A phenylalanine sat in the middle of the binding site on the acyl-coenzyme A thioesterase PaaI, projecting from a helix beside an open strand edge. A 67-residue minibinder met it with side chains from both a strand and a helix. The structures and binding changes described here were predicted by computation, and none was observed in an experiment.

Target sequence: MTDATMQATDAVRTNRAMMERDRASASLGLVVERDDPGHAVVSMRVRDDMTNGFRITHGGFVFALADTAFAIACNEDDRVTVAAGADISFLKPTVSGQTLTATAVRRSRRGRSGIYDVTVVDEQGDAVAEFRGRSRTTSQTF

Starting binder: RRVLNRISVDLDPDDPDRIKVRVRYLGDDTVTATLDGGKLRSSGDASAEEALREARLVMAIARARRH

Modelled complex:
Amino acid sequence: MTDATMQATDAVRTNRAMMERDRASASLGLVVERDDPGHAVVSMRVRDDMTNGFRITHGGFVFALADTAFAIACNEDDRVTVAAGADISFLKPTVSGQTLTATAVRRSRRGRSGIYDVTVVDEQGDAVAEFRGRSRTTSQTF
Amino acid sequence: RRVLNRISVDLDPDDPDRIKVRVRYLGDDTVTATLDGGKLRSSGDASAEEALREARLVMAIARARRH
Repeated sequence: MTDATMQATDAVRTNRAMMERDRASASLGLVVERDDPGHAVVSMRVRDDMTNGFRITHGGFVFALADTAFAIACNEDDRVTVAAGADISFLKPTVSGQTLTATAVRRSRRGRSGIYDVTVVDEQGDAVAEFRGRSRTTSQTF
Repeated sequence: RRVLNRISVDLDPDDPDRIKVRVRYLGDDTVTATLDGGKLRSSGDASAEEALREARLVMAIARARRH
């Protein structure tokens, strides 16, 4: 259990590791379906090792999916943009075998600060979670 | 079993080792986990093992994104 959690952590290690899409995607099973400035779509199949003792997906993996879509959407140019905060509200439990899809969209970007909303849905289109990310654009470039 | 309601994360854009995670269940049970200078602290209901596991997972993801 702890080892699976650490492997999920490995998949989201750095901006550079995330930009090496194949390795990050393989670790969490993430599929990037859309990668546009201010608009990203990412999907994930829930595995057995992502569920708790009640066979419900750990909220942290739903968070990881939404956070990945946010990270992609908010890195809109050559400057490195990082998270300053995030909130996720869980609306519906999920189980192993389901495929979840996160859609991140820009709500505002002013100066070095941005707000992005991510909706996570199941295969029926039902909202599983709602996520809001607060971004900060740094002076570093990729 | 408790129903997970919300997780919030606050980060310092200038310090990747300063992270606060709050895990909230329905009924206002909240566990707070804070990483500061590499030291993890938590507060909340003593029976909150599930919440601590969620907080640690989210903490690890947020930290890895910053490095």

That phenylalanine was target F63. The binder's first strand paired with the target backbone at A84, A86, I88 and F90, while its helix ran along the target from H58 to A71. Each mutant was made from, and compared with, the best binder up to that point, called the working design. All mutations were in the binder.

## Mutant 1: L11A/I61T

Strand residue L11 had rested against target A83 and A84, and helix residue I61 against target F63 and A64. Predicted binding was essentially unchanged, and the mutations were not kept. A11 preserved the backbone hydrogen bond to target A84, while T61 held the old contacts and added target D67. Both positions appeared to tolerate smaller side chains.

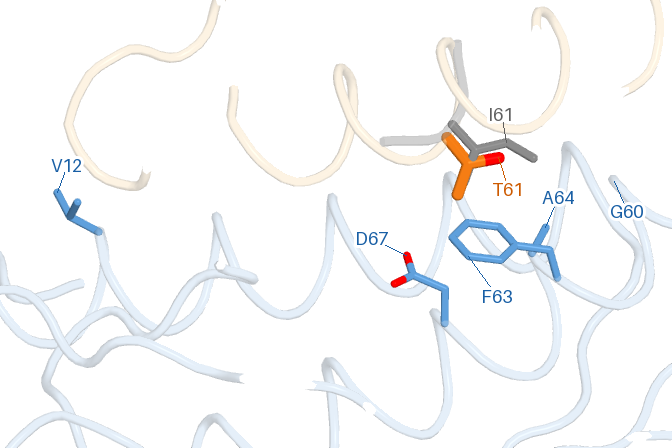
I61T near target F63, A64 and D67, with the old side chain in gray, the new one in orange and target residues in blue. These views use one predicted model apiece and draw its polar contacts as dashes; only those that persist from model to model count as bonds in the text.

## Mutant 2: D10Y/A60N/H67Q

D10, on the strand, had formed a salt bridge with target R134; helix residue A60 and terminal H67 had no lasting contacts. Predicted affinity stayed about level, so the starting binder remained. None of the new residues engaged the target, suggesting that this salt bridge was dispensable.

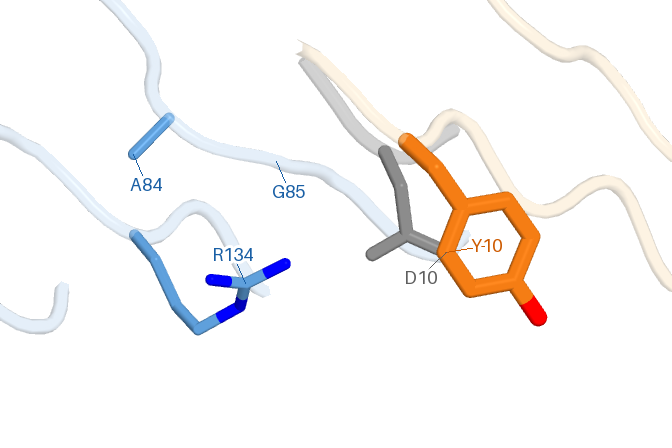
D10Y beside target A84, G85 and R134.

## Mutant 3: R6K/R65Y

Strand residue R6 had made a salt bridge with target D87. Helix residue R65 had made another with target D67, hydrogen-bonded to target T68 and touched target A71. Predicted affinity decreased. K6 lay against target S89, and Y65 met target A24 while keeping the hydrogen bond. The lost salt bridges were the likely cause, though their shares could not be separated.

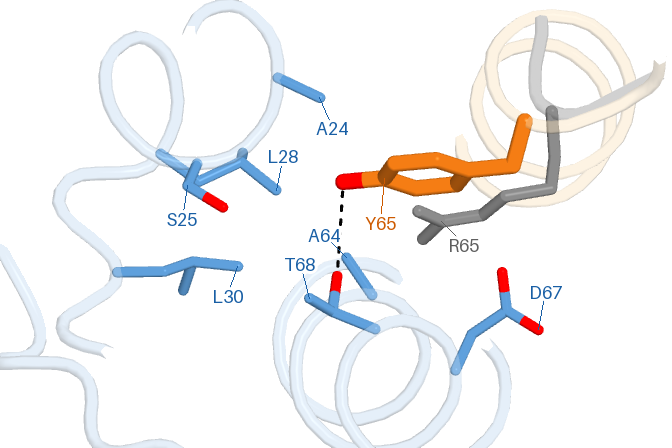
R65Y among target A24, D67 and T68.

## Mutant 4: N5E/D10E/L11A

Along the strand, N5 and L11 had made backbone hydrogen bonds to target F90 and A84, respectively, and D10 had paired with target R134. Predicted binding was improved, and this became the working design. Both backbone bonds survived, while E10 only grazed target A84 and G85. Elsewhere, binder S8 met target D87, and binder R66 hydrogen-bonded to the backbone of target A83. These indirect gains may have helped, but no single mutation could be credited.

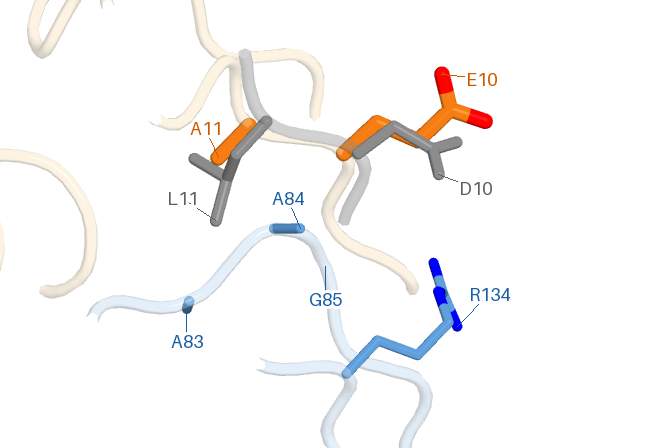
L11A and D10E alongside target A83, A84, G85 and R134.

## Mutant 5: A62I/R65S

In the helix, A62 had lacked a steady partner, whereas R65 had engaged target D67, T68 and A71. The mutant was inferior by the score. The binder shifted, and I62 reached target F63, but S65 scarcely met target D67. Losing arginine's charge and reach probably outweighed any benefit from the new hydrophobic contact.

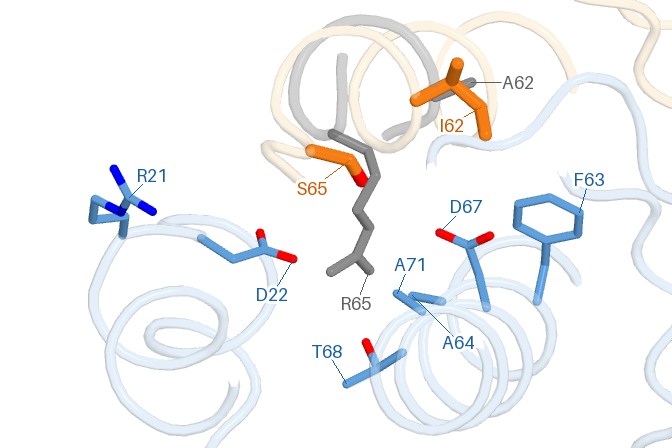
R65S and A62I with target F63, D67, T68 and A71.

## Mutant 6: E54D/H67Q

Helix residue E54 had hydrogen-bonded to target H58 and the backbone of target G59 and G60; binder H67 had been free. Predicted affinity was lower. D54 kept the glycine bonds but lost the histidine, and Q67 found no partner. Aspartate, one carbon shorter, seemed unable to span all three residues.

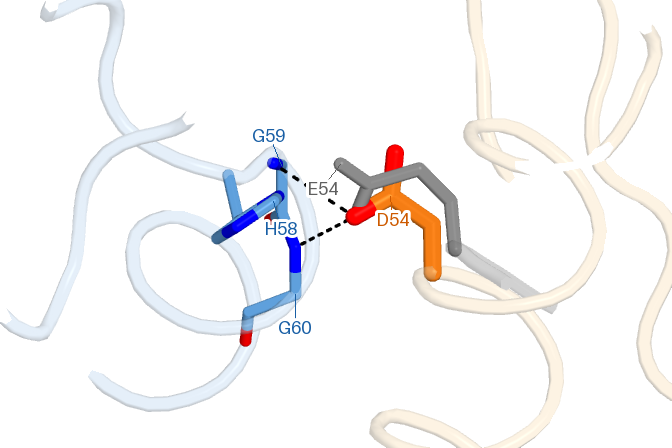
E54D facing target H58, G59 and G60.

## Mutant 7: V9I/E54L/A64H

Strand residue V9 had touched target F63 and paired with target A86, and E54 had bonded to target H58, G59 and G60. Binder A64, in the helix, had no regular contact. Predicted affinity decreased sharply. In a shifted pose, I9 kept its contacts and H64 met target D22, but L54 merely brushed the glycines. Leucine's inability to accept their hydrogen bonds plausibly contributed.

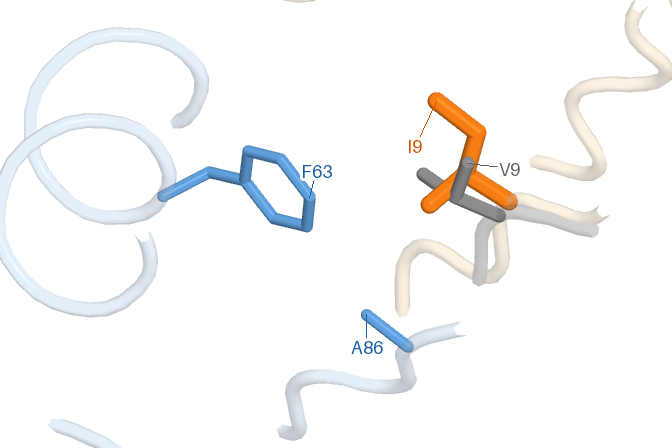
V9I next to target F63 and A86.

## Mutant 8: P13L/R66H

Loop residue P13 had leaned on target A84 and R136, and R66, late in the helix, had bonded to the backbone of target A83. Predicted binding was greatly reduced. The binder moved; L13 kept proline's partners, but H66 lost touch with the target. The loss of either proline's rigidity or arginine's long reach could have been responsible.

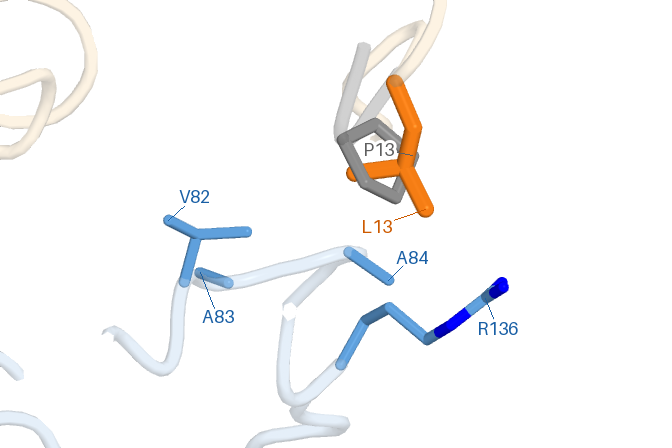
P13L near target A84 and R136.

## Mutant 9: R6I/E10D

R6 had paired with target D87, while E10 had only skimmed target A84 and G85. By the score, this mutant was far inferior. It could not be placed reliably on the target, leaving its contacts unknown. Since D10 had been compatible with the starting pose, removal of the charge at position 6 was the stronger suspect.

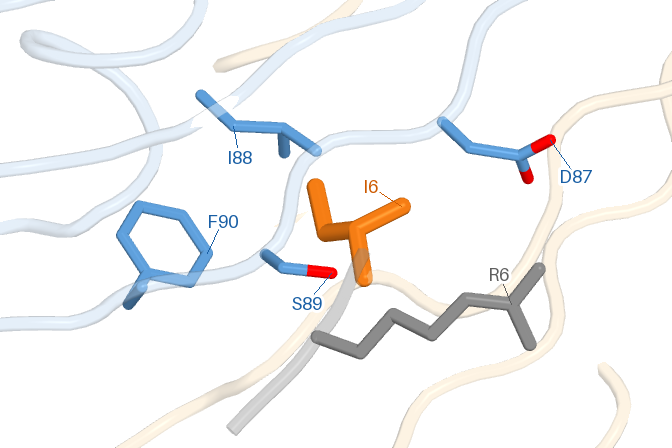
R6I overlaid on the working design's pose, with target D87, I88, S89 and F90.

## Mutant 10: I7E/E10D/E54D

Strand residue I7 had paired with target I88 and lain against target F90. E10 had made glancing contacts, and E54 had bonded to target H58, G59 and G60. Predicted affinity was much lower, and no dependable pose emerged. A charge beside hydrophobic target residues was probably costly, although E54D had also featured in an earlier decline.

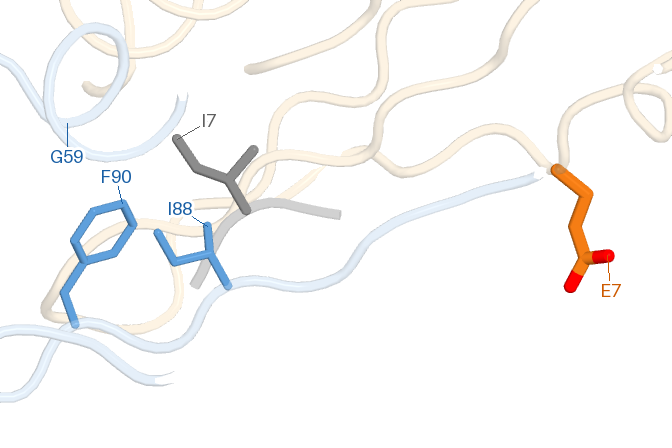
I7E superimposed on the working design's pose, near target G59, I88 and F90.

## Mutant 11: L4A/P13M/A64G

In the loops, L4 had touched target F90, and P13 target A84 and R136; binder A64 had been unengaged. A large decrease in predicted affinity followed. A4 still reached target F90, but M13 lost both partners, the pose changed and binder R66 gave up its hydrogen bond. This again suggested a structural role for proline, without isolating it.

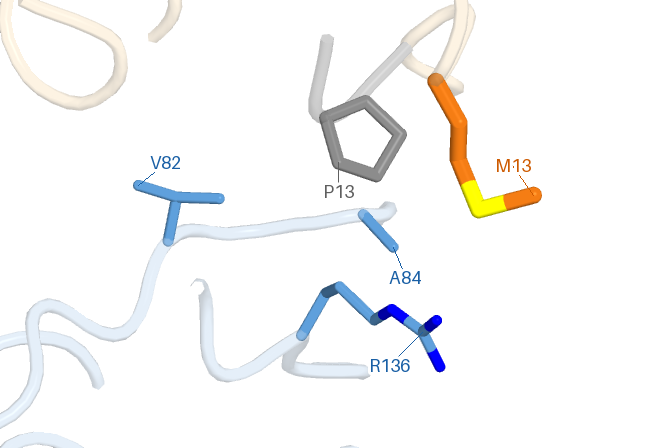
P13M with target V82, A84 and R136.

## Mutant 12: E5P/R66I

E5 had made a backbone hydrogen bond with target F90, and R66 had bonded to target A83. Predicted binding was strongly reduced. P5 retained a backbone bond, but I66 had no stable contact, and the displaced binder lost the contact between its R1 and target F54. Proline may have strained the strand, and isoleucine's side chain could not replace arginine's hydrogen bond.

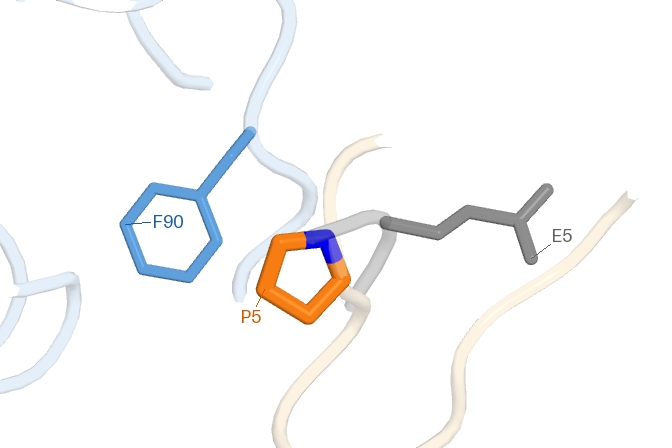
E5P beside target F90.

## Mutant 13: A11L/A64E/R65Y

A11 had paired with target A84, binder A64 had been free, and R65 had held target D67, T68 and A71. Predicted affinity was far lower. L11 regained target A83, E64 met target A24, and Y65 touched target R21 and bonded to target T68 in an altered pose. The missing salt bridge was a likely cause, perhaps compounded by a new negative charge near an acidic patch.

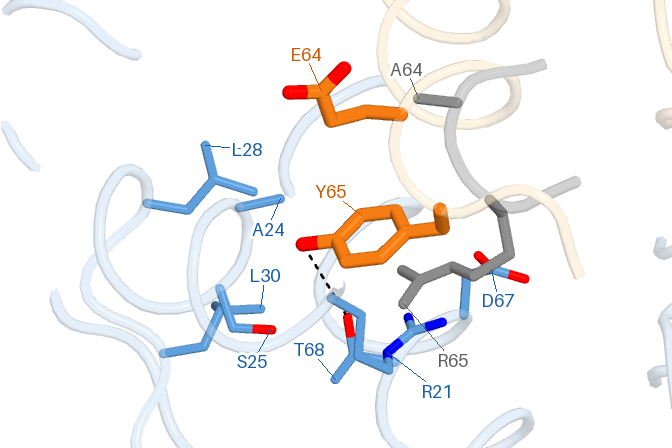
R65Y and A64E among target R21, A24, D67 and T68.

## Mutant 14: R65S/R66M/H67Q

R65 had bridged to target D67 and R66 had bonded to target A83, while binder H67 had no partner. Predicted binding was reduced. The binder shifted, with S65 hydrogen-bonding to target D67 and M66 resting on target A83. These neutral contacts apparently fell short of what the arginines had supplied.

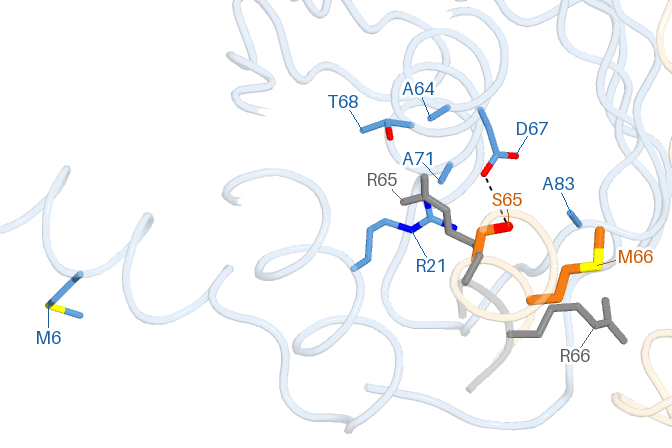
R65S and R66M near target D67, T68 and A83.

## Mutant 15: P16V/L57H

Loop residue P16 had made no sustained contact, and helix residue L57 had covered target G60 and F61. The score rated this mutant inferior. H57 touched the same pair and V16 stayed free, so the contacts offered no explanation. Histidine may have been too polar for this patch.

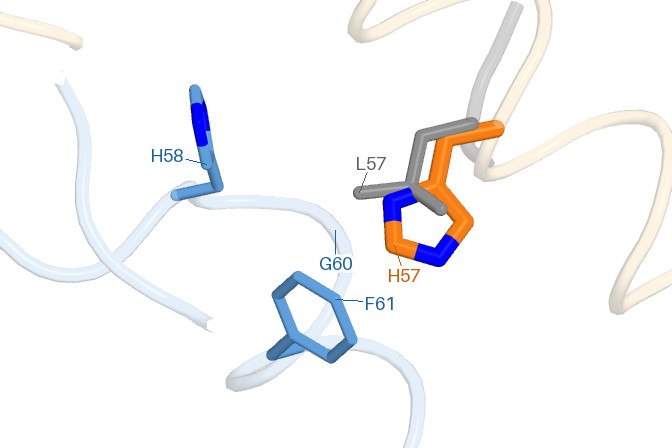
L57H against target H58, G60 and F61.

## Mutant 16: L4V/L57I

L4 had rested on target F90, and L57 on target G60 and F61. Predicted affinity decreased steeply. Both replacements kept those partners and I57 added target H58, but binder I61 lost target F63. Branching close to the backbone may have disturbed the helix's fit, though the contact changes seemed small for so large an effect.

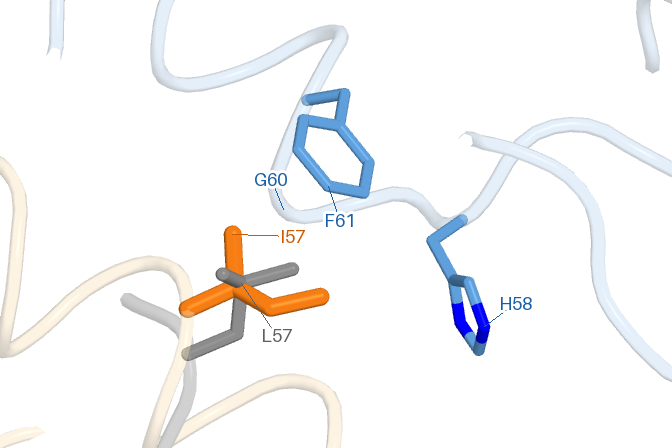
L57I with target H58, G60 and F61.

## Mutant 17: D14E/I61F/A64G

I61 had touched target F63 and A64; the binder's loop residue D14 and its own A64 had no steady partners. Predicted binding was about the same, and the working design stood. The new phenylalanine contacted target L28, G60, F61 and A64 but not F63, possibly an even trade. E14 and G64 remained unengaged.

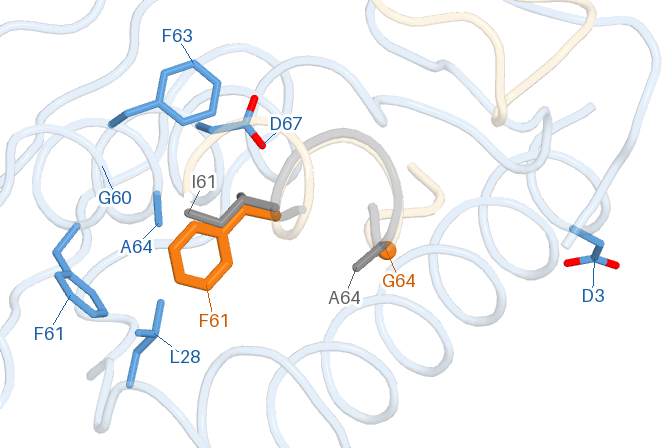
I61F and A64G near target L28, G60, F61, F63 and A64.

## Mutant 18: I61T/A62I

I61 had lain against target F63 and A64, while its helix neighbor A62 had made no lasting contact. Predicted affinity increased, and both mutations were kept. T61 added target D67, I62 reached target F63, and binder R66 settled against target V82. Fuller packing around the phenylalanine was a plausible reason. Neither mutation was tested alone, so their contributions remained unresolved.

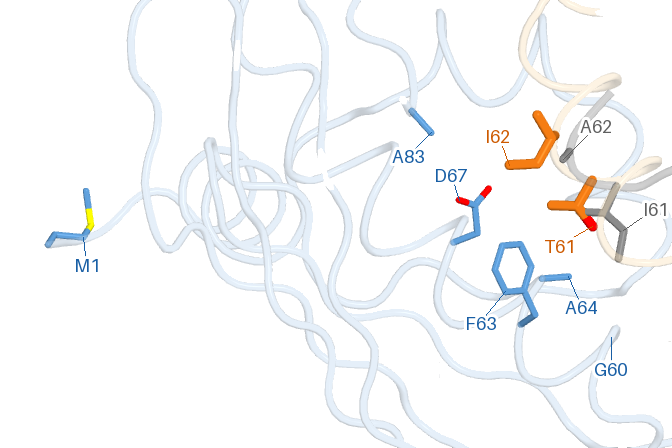
I61T and A62I around target F63, A64 and D67.

## The resulting design

The best design overall was mutant 18, carrying N5E/D10E/L11A/I61T/A62I. Its predicted affinity was far higher than the starting binder's. In its confidently modelled interface, binder E10 formed a salt bridge with target R134, and binder R65 paired with both target D22 and D67.

Final binder: RRVLERISVEADPDDPDRIKVRVRYLGDDTVTATLDGGKLRSSGDASAEEALREARLVMATIRARRH

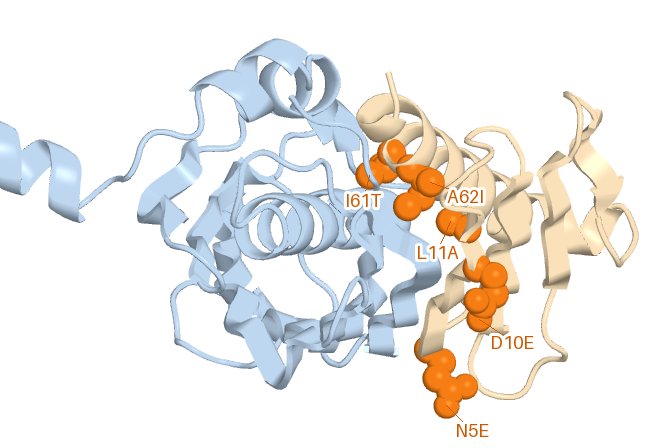
The final complex, with the target in pale blue, the binder in pale orange and side chains that differ from the start as orange spheres.

## What the target wants

The predictions favored a strand pairing with the target's open edge through binder positions 5, 7, 9 and 11. Hydrophobic I7 and V9 faced target F90 and F63, and R6 supplied a positive charge opposite target D87. Position 10 seemed permissive, and alanine sufficed at 11. In the flanking loops, the preferred designs retained L4 and P13.

On the helix, they favored glutamate at 54 to reach target H58 and the adjoining glycines, leucine at 57 over target G60 and F61, and V58, T61 and I62 around target F63. Arginine was preferred at 65 for the acidic patch at target D67, and at 66 near target V82 and A83.

The changes to avoid, by these predictions, were replacing the arginines at 6, 65 or 66, shortening or neutralizing E54, substituting P13 or L57, and placing a charge at 7 or a proline at 5. Every mutant carried several mutations, so each of these preferences remained an inference.